# Designing an antibody Fv against a RelE/StbE toxin

The target is a bacterial type II toxin-antitoxin mRNA interferase toxin of the RelE/StbE family.

Target sequence: MYKLDFTQNGFSSLGSLDKNVAQRILNKLKWLISNADEVRHISLRSNLAGLYKFRIGDWRVIYAIDQSRKILTVHKIGHRKDVYAD

Starting Fv, numbered sequentially along each chain: VH: EVQLVESGGALVQPGRSLRLSCAASGFASGEYQLHWVRQAPGKGLEWVSGIFWADGITGYADSVKGRFTISRDNAKNSLYLQVNSLRAEDTALYYCVKGEPVMIPGGGQKYLFPYWGQGTLVTVSS VL: DIVMTQFPLSLPVTPGEPASISCRSSQSLELLDVDDDLDWYLQKPGQSPQLLIYLVSNRFSGVPDRFSGSGSGTDFTLKISRVEAEDVGVYYCMQRLDGYTFGQGTRLEIK

This is the structural model for those sequences.
């Protein structure tokens, strides 16, 4: 139903992962786009940018949804330490 | 032995379209990334677009998104770049680049860009 | 988006002497427990770019040991301990953390 799209940062962050991790994340993203109308999308804090997060083990996917065009756009994939680390 | 051979570059007028091709060979894995990187005459390198082998996952530089479309034919092991609405600033030598998973220190793998073709020249001039 | 800035832009050298090329990123490439995604390329005259150094300091297969890389965060350096005539060309740094962006290049020439 939904199409999967990537920003250039989303694409490069996927490409920088270990090969096996990248494949696992892609499998979970395929599940997410197949179930996008049923899933409760978890917004980032405040959600000022219209972004959501999806958890895959120790990894986080930051994404946006365009419901009218049925497109899920990945903005970034990162390890939980890197996304919220200080 | 990895080989990447680009074709389809030409001299065209602004607003026209071209289809660039890259014939890829010398690797058996279905798990690879292919990219287009361009170099304007006398200038530096600019990443244009990429595609991840397994699922056709694609990315574009902001300067070309909406005008360029990357695609592949897995049966032919070929990469394509449809370049539409060409502008003078799109004039460049377009390289086909293969991302290669390389074992890194400490374990795991990262995709590096060691394999580049010879390029195909696109000239946009009125 | 991360901007990569190289200096110098032109580097004339005498064969046998060392050379040093700097690359600065507009944002830190350092992650808490992960490699800096910073690579170095050489484009010899009339050739396609070739990978020299990956992940800041690792020489790619077949690269002579006179090439070395160092740095972290925002500042990175490529060093050639003794320049040879075959080292002539344009050197590029590239970051892979946020998109893929190259420095503007450093042209190394024999004087």
């Amino acid at each position: 139903m939904y199409k999967l799209d990537f920003t250039q940062n989303g694409f490069s962050s996927l490409g920088s992962l270990d090969k096996n991790v990248a494949q696992r994340i892609l499998n979970k993203l395929k599940w997410l786009i197949s179930n996008a109308d049923e899933v409760r999308h978890i917004s980032l804090r405040s959600n000022l940018a219209g972004l959501y997060k999806f958890r895959i083990g120790d990894w986080r996917v930051i994404y946006a949804i365009d419901q009218s065009r049925k497109i899920l756009t990945v903005h970034k994939i990162g390890h939980r330490k890197d996304v919220y680390a200080d | 032995e990895v080989q990447l051979v680009e074709s389809g570059g030409a001299l065209v007028q602004p607003g026209r379209s071209l289809r660039l091709s890259c014939a890829a060979s010398g690797f058996a894995s279905g798990e690879y990334q292919l990219h287009w990187v361009r170099q304007a005459p006398g200038k530096g390198l600019e990443w244009v677009s990429g595609i991840f082998w397994a699922d056709g996952i694609t990315g574009y530089a902001d300067s070309v998104k909406g005008r360029f479309t990357i695609s592949r034919d897995n049966a032919k092991n070929s990469l394509y770049l449809q370049v539409n609405s060409l502008r003078a600033e799109d004039t460049a030598l377009y390289y086909c680049v293969k991302g290669e998973p390389v074992m890194i220190p400490g374990g795991g793998q990262k995709y590096l860009f060691p394999y580049w073709g010879q390029g195909t020249l696109v000239t946009v001039s009125s | 988006d991360i901007v990569m800035t190289q200096f110098p832009l032109s580097l004339p050298v005498t064969p046998g002497e060392p050379a040093s090329i700097s690359c600065r990123s507009s944002q830190s490439l350092e992650l808490l427990d992960v490699d800096d995604d910073l690579d170095w390329y050489l484009q010899k005259p009339g050739q396609s770019p070739q990978l020299l150094i990956y992940l800041v300091s690792n020489r790619f297969s077949g690269v002579p040991d006179r090439f070395s890389g160092s740095g972290s965060g925002t500042d990175f350096t490529l060093k050639i301990s003794r320049v040879e005539a075959e080292d002539v060309g344009v050197y590029y740094c590239m970051q892979r953390l946020d998109g893929y962006t190259f420095g503007q290049g450093t042209r190394l020439e024999i004087k």

All structures and binding effects described here are predicted by computation, not measured experimentally.

## VH p.Asp55Tyr, VH p.Tyr111Lys, VL p.Asp37Glu

In the starting design, VH Asp55 forms a salt bridge with target Lys30, VH Tyr111 rests against target Lys19, and VL Asp37 grazes target Ser16. What do these swaps do?

The variant is expected to be a weaker binder, so the start remains the reference, the best design so far. VH Tyr55 trades the bridge for target Gln23 and Leu26, while the other new residues make little or no contact. VH Lys111 may also bring unwelcome positive charge near target Lys19.

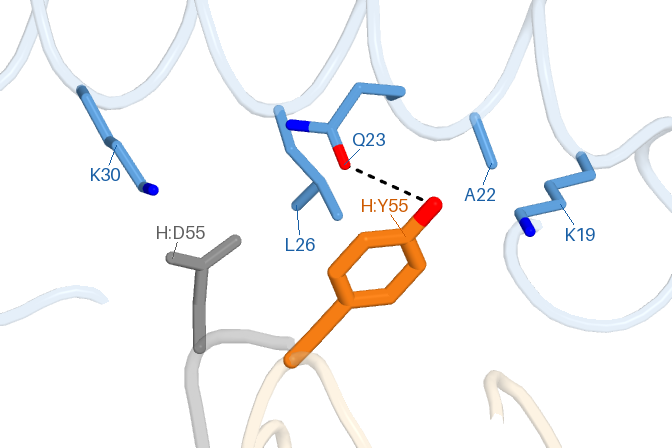
VH p.Asp55Tyr with target Gln23, Leu26 and Lys30; old side chains are gray, new ones orange and target residues blue. In every panel, a dashed line is a polar contact in that particular model; the description keeps to bonds found in a majority of the models.

## VH p.Ile57Val, VH p.Gln109Lys

VH Ile57 lies against target Phe6, Phe11 and Leu26, and the VH Gln109 backbone hydrogen-bonds to target Asp18. How do a smaller hydrophobe and an added charge fare?

Together they are expected to reduce affinity. VH Val57 keeps those partners and VH Lys109 pairs with target Asp18, but contacts with target Lys30, Ser16 and Lys81 disappear, perhaps outweighing the new salt bridge.

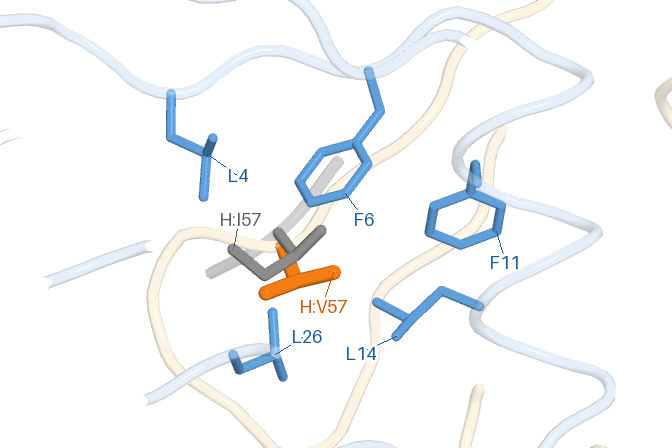
VH p.Ile57Val with target Phe6, Phe11 and Leu26.

## VH p.His35Leu, VH p.Phe52Met, VH p.Ile57Lys

All three original residues meet target Phe11, though VH Phe52 does so only lightly. What if they change together?

This is expected to hurt greatly, and no reliable bound arrangement emerges. Burying VH Lys57 among hydrophobic target residues is a plausible cause, but the swaps cannot be separated.

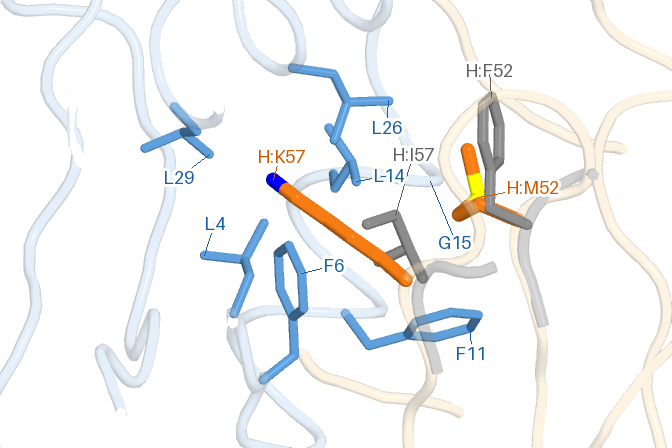
VH p.Ile57Lys and p.Phe52Met, laid onto the reference pose, with target Phe6, Phe11 and Leu26.

## VH p.Phe52Leu, VL p.Leu32Ser

VH Phe52 skims target Phe11 from CDR-H2, while VL Leu32 in CDR-L1 leans on target Lys81. What happens when both shrink?

The pair is expected to enhance affinity greatly, and the variant becomes the reference. VH Leu52 nestles against target Phe11, Leu14 and Gly15, perhaps fitting where a rigid ring cannot. VL Ser32 keeps target Lys81 and hydrogen-bonds to target Asp82 through backbone and side chain. Either swap, or both, could supply the gain.

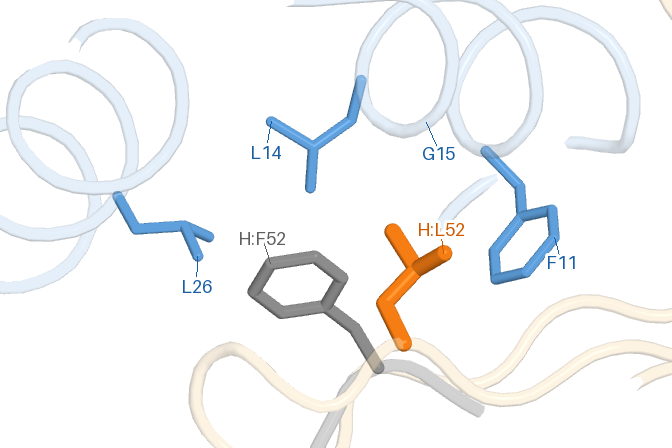
VH p.Phe52Leu with target Phe11, Leu14 and Gly15.

## VH p.Met103Lys, VH p.Tyr111Glu, VL p.Asp98Ala

VH Met103 has no lasting target contact, VH Tyr111 now only brushes target Gly15, Leu17 and Lys19, and VL Asp98 hydrogen-bonds to target Asn9. Does rearranging charge here matter?

It is expected to help, and all three swaps enter the reference. The new residues hardly reach the target, so their contacts do not explain the gain. Elsewhere, the VH Glu31 backbone bonds to target Lys19 and VH Asp55 settles against target Leu26.

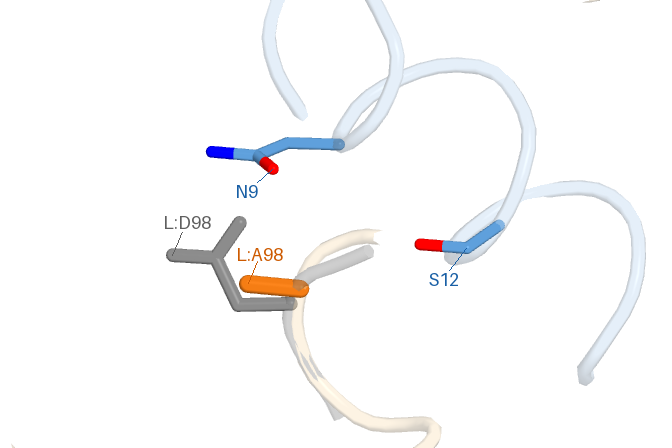
VL p.Asp98Ala with target Asn9 and Ser12.

## VH p.Asp55Glu, VH p.Ile57Val, VH p.Pro114Leu

VH Asp55 now engages target Gln23, Leu26 and Lys30, and VH Ile57 meets target Phe6, Phe11, Leu14 and Leu26. VH Pro114 has no steady partner. What follows from swapping all three?

Predicted affinity is about unchanged, and the reference stays. VH Val57 preserves the hydrophobic contacts, while neither VH Glu55 nor VH Leu114 engages the target. The bridge to target Lys30 appears dispensable.

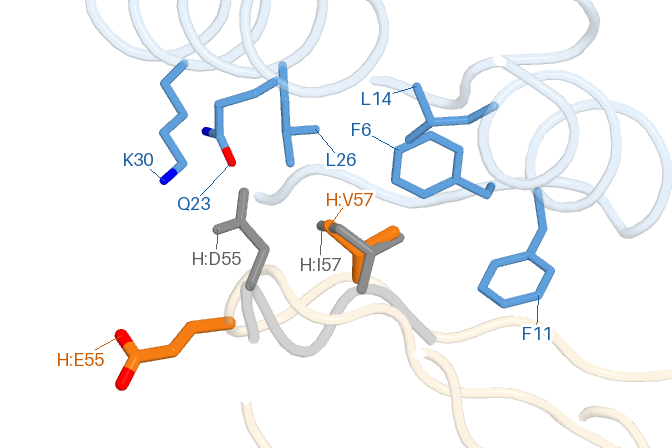
VH p.Ile57Val and p.Asp55Glu with target Phe11, Leu26 and Lys30.

## VL p.Asp33Glu, VL p.Gly99Arg

VL Asp33 sits near the like-charged target Asp82, and the VL Gly99 backbone in CDR-L3 bonds to target Asn9 and Ser12. What do longer side chains bring?

A much weaker binder is expected. VL Glu33 gains a salt bridge with target Lys81, and VL Arg99 presses against target Gln8 and Asn9, its backbone now bonding to Gln8 and Ser12. Despite these contacts, arginine may crowd a close approach that glycine allows.

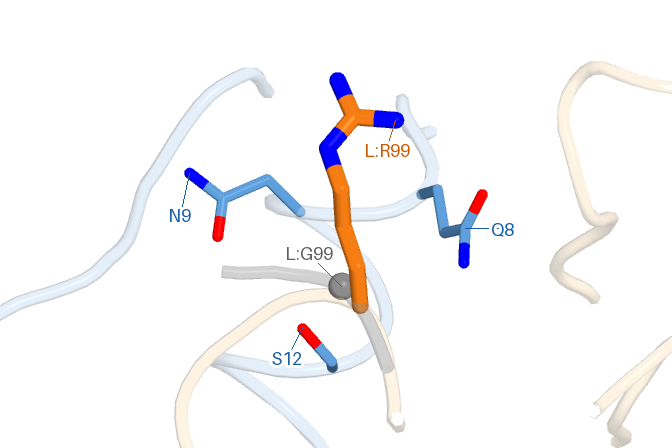
VL p.Gly99Arg with target Gln8, Asn9 and Ser12.

## VH p.Trp53Ile, VL p.Asp33Glu

VH Trp53 covers target Lys19 and Ala22, while VL Asp33 neighbors target Asp82. How does this pairing compare?

It is expected to reduce affinity. VL Glu33 reaches target His79 and Lys81, but VH Ile53 loses hold of the target. VH Trp47, Leu52 and Asp55 also shed contacts, so a wider disturbance may be responsible.

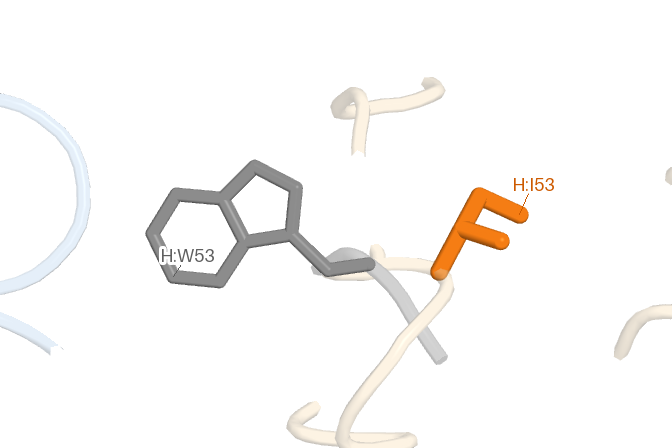
VH p.Trp53Ile, with the old binder laid onto the new pose and no target residue close enough to draw.

## VH p.Asp55Phe, VH p.Lys110Met, VL p.Gly99Pro

VH Asp55 contacts target Gln23, Leu26 and Lys30, VH Lys110 grazes target Ser16, and VL Gly99 bonds to target Asn9 and Ser12. What if all three become nonpolar?

The swaps are expected to hurt severely, and the binder shifts position. VH Phe55 lies against target Lys19, Ala22 and Gln23, while VH Met110 stays marginal. VL Pro99 loses both hydrogen bonds, plausibly because proline restricts the backbone and lacks an amide hydrogen.

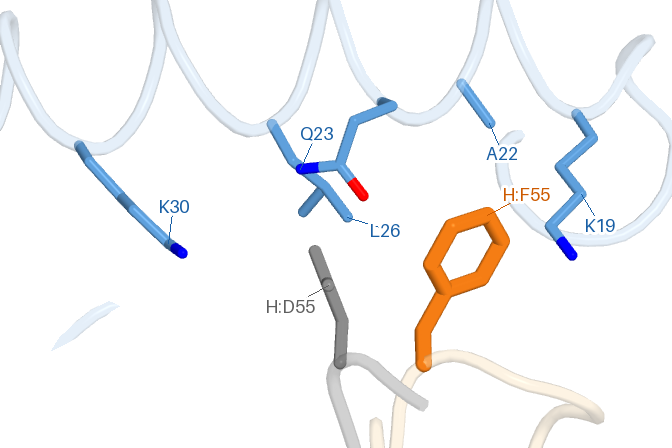
VH p.Asp55Phe with target Lys19, Ala22, Gln23 and Lys30.

## VL p.Asp33Glu, VL p.Leu97Gly

VL Asp33 lies near target Asp82, and VL Leu97 just reaches target Ser12. What comes of lengthening one and removing the other's side chain?

Little change in affinity is expected, so the reference holds. VL Glu33 meets target His79 and VL Gly97 skims target Ser12, Ser13 and Ser16, while VL Leu31 and Ser32 release target Asp82. Glutamate is tolerated here, which casts suspicion on its partner swaps in the earlier variants.

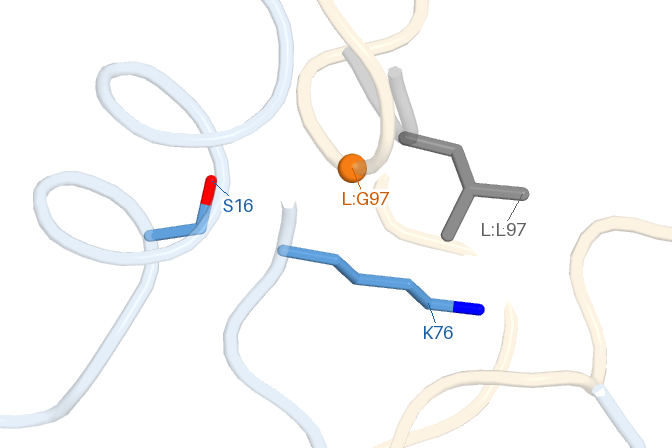
VL p.Leu97Gly with target Ser16 and Lys76.

## VL p.Leu97Lys, VL p.Ala98Ser

Both original residues lightly touch target Ser12, and VL Ala98 also brushes target Asn9. Do polar replacements make a difference?

The variant is expected to bind about as well as the reference, which stays. VL Ser98 hydrogen-bonds to target Asn9, VL Lys97 remains peripheral, and VL Leu31 leaves target Asp82. This edge of the interface seems permissive.

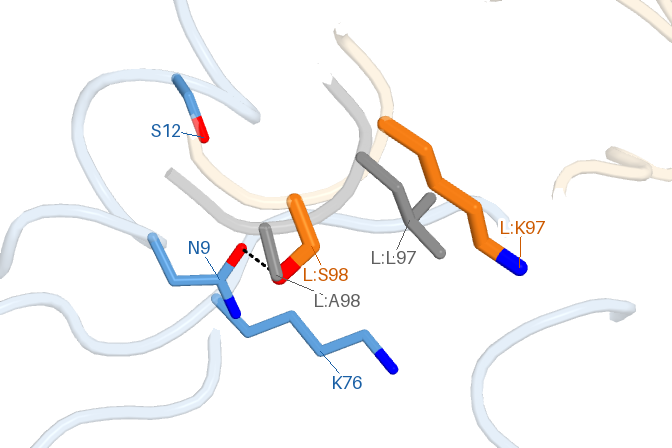
VL p.Leu97Lys and p.Ala98Ser with target Asn9, Ser12 and Lys76.

## VH p.Trp53Pro, VH p.Asp55Asn

VH Trp53 rests on target Lys19 and Ala22, and VH Asp55 engages target Gln23, Leu26 and Lys30. What if CDR-H2 gives up both the large ring and the charge?

The swaps are expected neither to help nor to hurt much, and are not kept. VH Pro53 has no steady contact, and VH Asn55 retains only target Leu26. Lost tryptophan contacts alone therefore seem a poor explanation for the VH Ile53 variant's outcome.

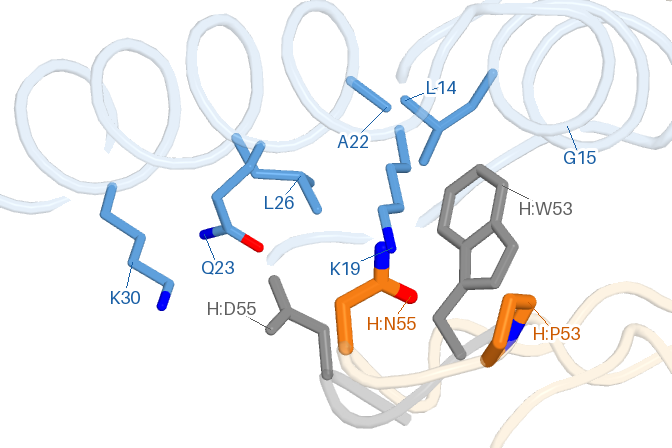
VH p.Asp55Asn and p.Trp53Pro with target Lys19, Ala22, Leu26 and Lys30.

## VH p.Asp55Glu, VH p.Ile57Val

VH Asp55 bridges to target Lys30, and VH Ile57 touches target Phe6, Phe11, Leu14 and Leu26. How do these swaps behave without VH p.Pro114Leu?

Again, predicted affinity hardly moves and the reference stands. VH Glu55 disengages, while VH Val57 keeps all those partners except target Leu14. Valine seems adequate, which points toward VH p.Gln109Lys in the earlier loss, although the reference differed then.

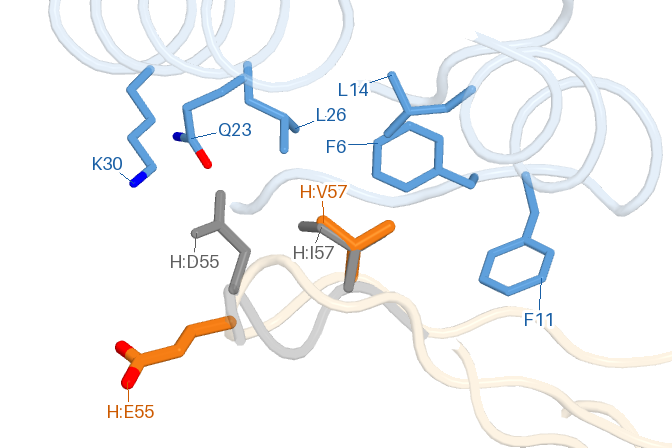
VH p.Ile57Val and p.Asp55Glu with target Phe6, Leu14, Leu26 and Lys30.

## VH p.Ala28Thr, VH p.Trp53Pro, VH p.Asp55Glu

VH Ala28 has no stable partner, VH Trp53 covers target Lys19 and Ala22, and VH Asp55 contacts target Gln23, Leu26 and Lys30. What does this combination do?

It is expected to leave affinity about the same, and is not carried forward. VH Thr28 and Pro53 make no steady contact, but VH Glu55 now keeps all of aspartate's interactions. Similar outcomes with and without them suggest they contribute little.

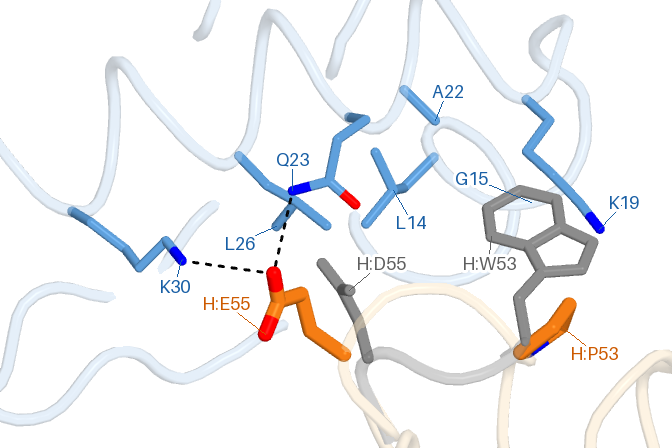
VH p.Asp55Glu and p.Trp53Pro with target Lys19, Gln23, Leu26 and Lys30.

## VH p.Leu52Asp, VL p.Ser32Arg

VH Leu52 sits against target Phe11, Leu14 and Gly15, and VL Ser32 hydrogen-bonds to target Asp82. What happens when both become charged?

Affinity is expected to fall sharply. VH Asp52 only grazes target Phe11, and VL Arg32 loses the hydrogen bonds and lies against positive target Lys81. An acid facing a hydrophobic patch and repulsion between like charges are both plausible costs.

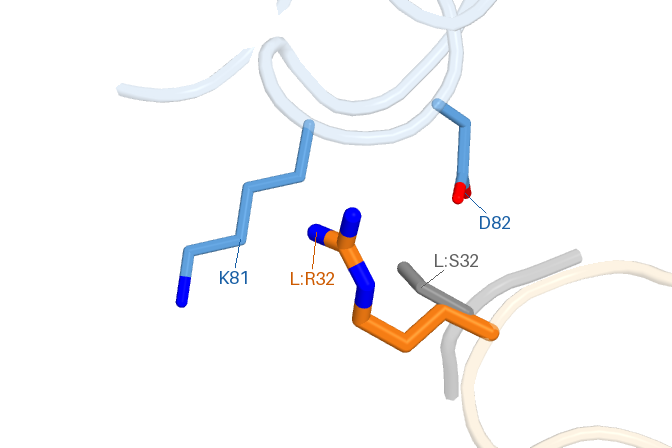
VL p.Ser32Arg with target Lys81 and Asp82.

## VH p.Gly50Tyr, VH p.Gln109Leu

VH Gly50 makes slight contact with target Phe11, as VH Gln109 now does with target Asp18. What do an aromatic ring and a leucine offer?

The variant is expected to be a far weaker binder, with no dependable pose. Tyrosine may not fit beside target Phe11, and leucine offers target Asp18 no polar side chain, but neither cause is isolated.

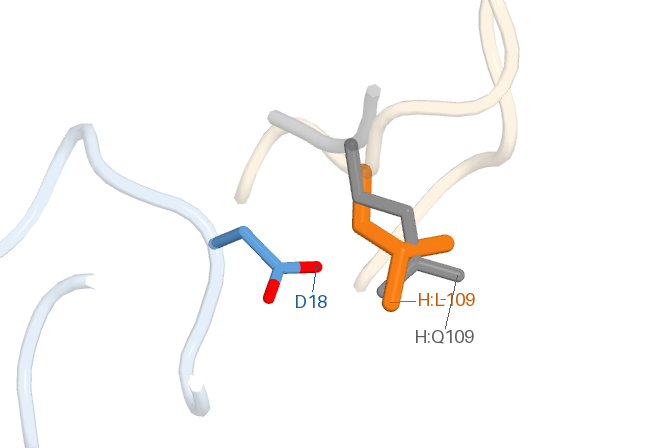
VH p.Gln109Leu, laid onto the reference pose, with target Asp18.

## VH p.Ile57Trp, VH p.Lys110Thr

VH Ile57 meets target Phe6, Phe11, Leu14 and Leu26, while VH Lys110 brushes target Ser16. How do a bulkier hydrophobe and a shorter polar residue compare?

They are expected to hurt. VH Trp57 reaches target Leu4 and Lys30 but gives up Phe11 and Leu14, and VH Thr110 has no steady contact. VH Leu52 and Asp55 also lose contacts, suggesting that the ring displaces its neighbors.

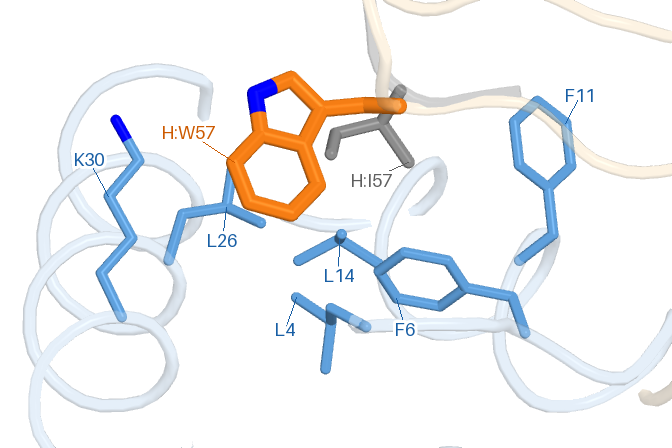
VH p.Ile57Trp with target Leu4, Phe6, Phe11, Leu26 and Lys30.

## VH p.Glu31Trp, VL p.Tyr100Phe

VH Glu31 holds target Lys19 by a salt bridge and a backbone hydrogen bond, and VL Tyr100 lies against target Phe11 and Ser12. What if the acid and the hydroxyl go?

A weaker binder is expected. VH Trp31 rests on target Lys19 and Gln23 without those bonds, and VL Phe100 keeps only target Ser12. Either loss could matter.

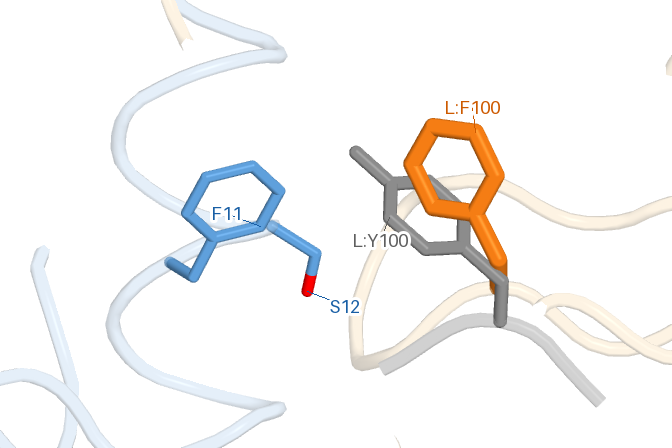
VL p.Tyr100Phe with target Phe11 and Ser12.

## What this target wants from a binder

The best design carries VH p.Phe52Leu, p.Met103Lys and p.Tyr111Glu, plus VL p.Leu32Ser and p.Asp98Ala. It is expected to be a much stronger binder than the start, and its interface is predicted with confidence.

Final sequence: VH: EVQLVESGGALVQPGRSLRLSCAASGFASGEYQLHWVRQAPGKGLEWVSGILWADGITGYADSVKGRFTISRDNAKNSLYLQVNSLRAEDTALYYCVKGEPVKIPGGGQKELFPYWGQGTLVTVSS VL: DIVMTQFPLSLPVTPGEPASISCRSSQSLELSDVDDDLDWYLQKPGQSPQLLIYLVSNRFSGVPDRFSGSGSGTDFTLKISRVEAEDVGVYYCMQRLAGYTFGQGTRLEIK

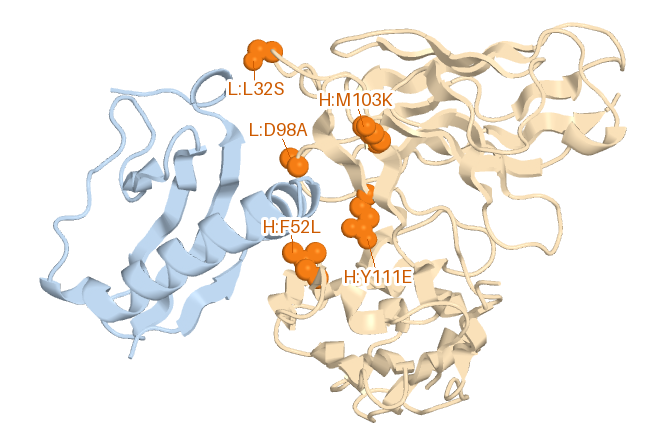
The final complex, with the target pale blue, the binder pale orange and side chains that differ from the start as orange spheres.

The predictions favor a close hydrophobic fit around target Phe11: leucine at VH 52 and isoleucine or valine at VH 57, supported by VH His35, VH Trp47 and VL Tyr100. Around this core they favor an acid at VH 31 for target Lys19, serine at VL 32 near target Lys81 and Asp82, and glycine at VL 99 against target Asn9 and Ser12. Framework VH Asp62 and Lys65 add polar contacts with target Gln8, Asp5 and Phe6, though neither is varied.

VH 55 tolerates aspartate, glutamate or asparagine, VH 53 tolerates proline, and VL 97 and 98 seem forgiving. The predictions disfavor variants with charge at VH 52 or 57, large rings at VH 50, 55 or 57, or a replacement for VL Gly99. Because swaps always come in groups, these preferences are inferences, and a new salt bridge is no guarantee of better predicted affinity.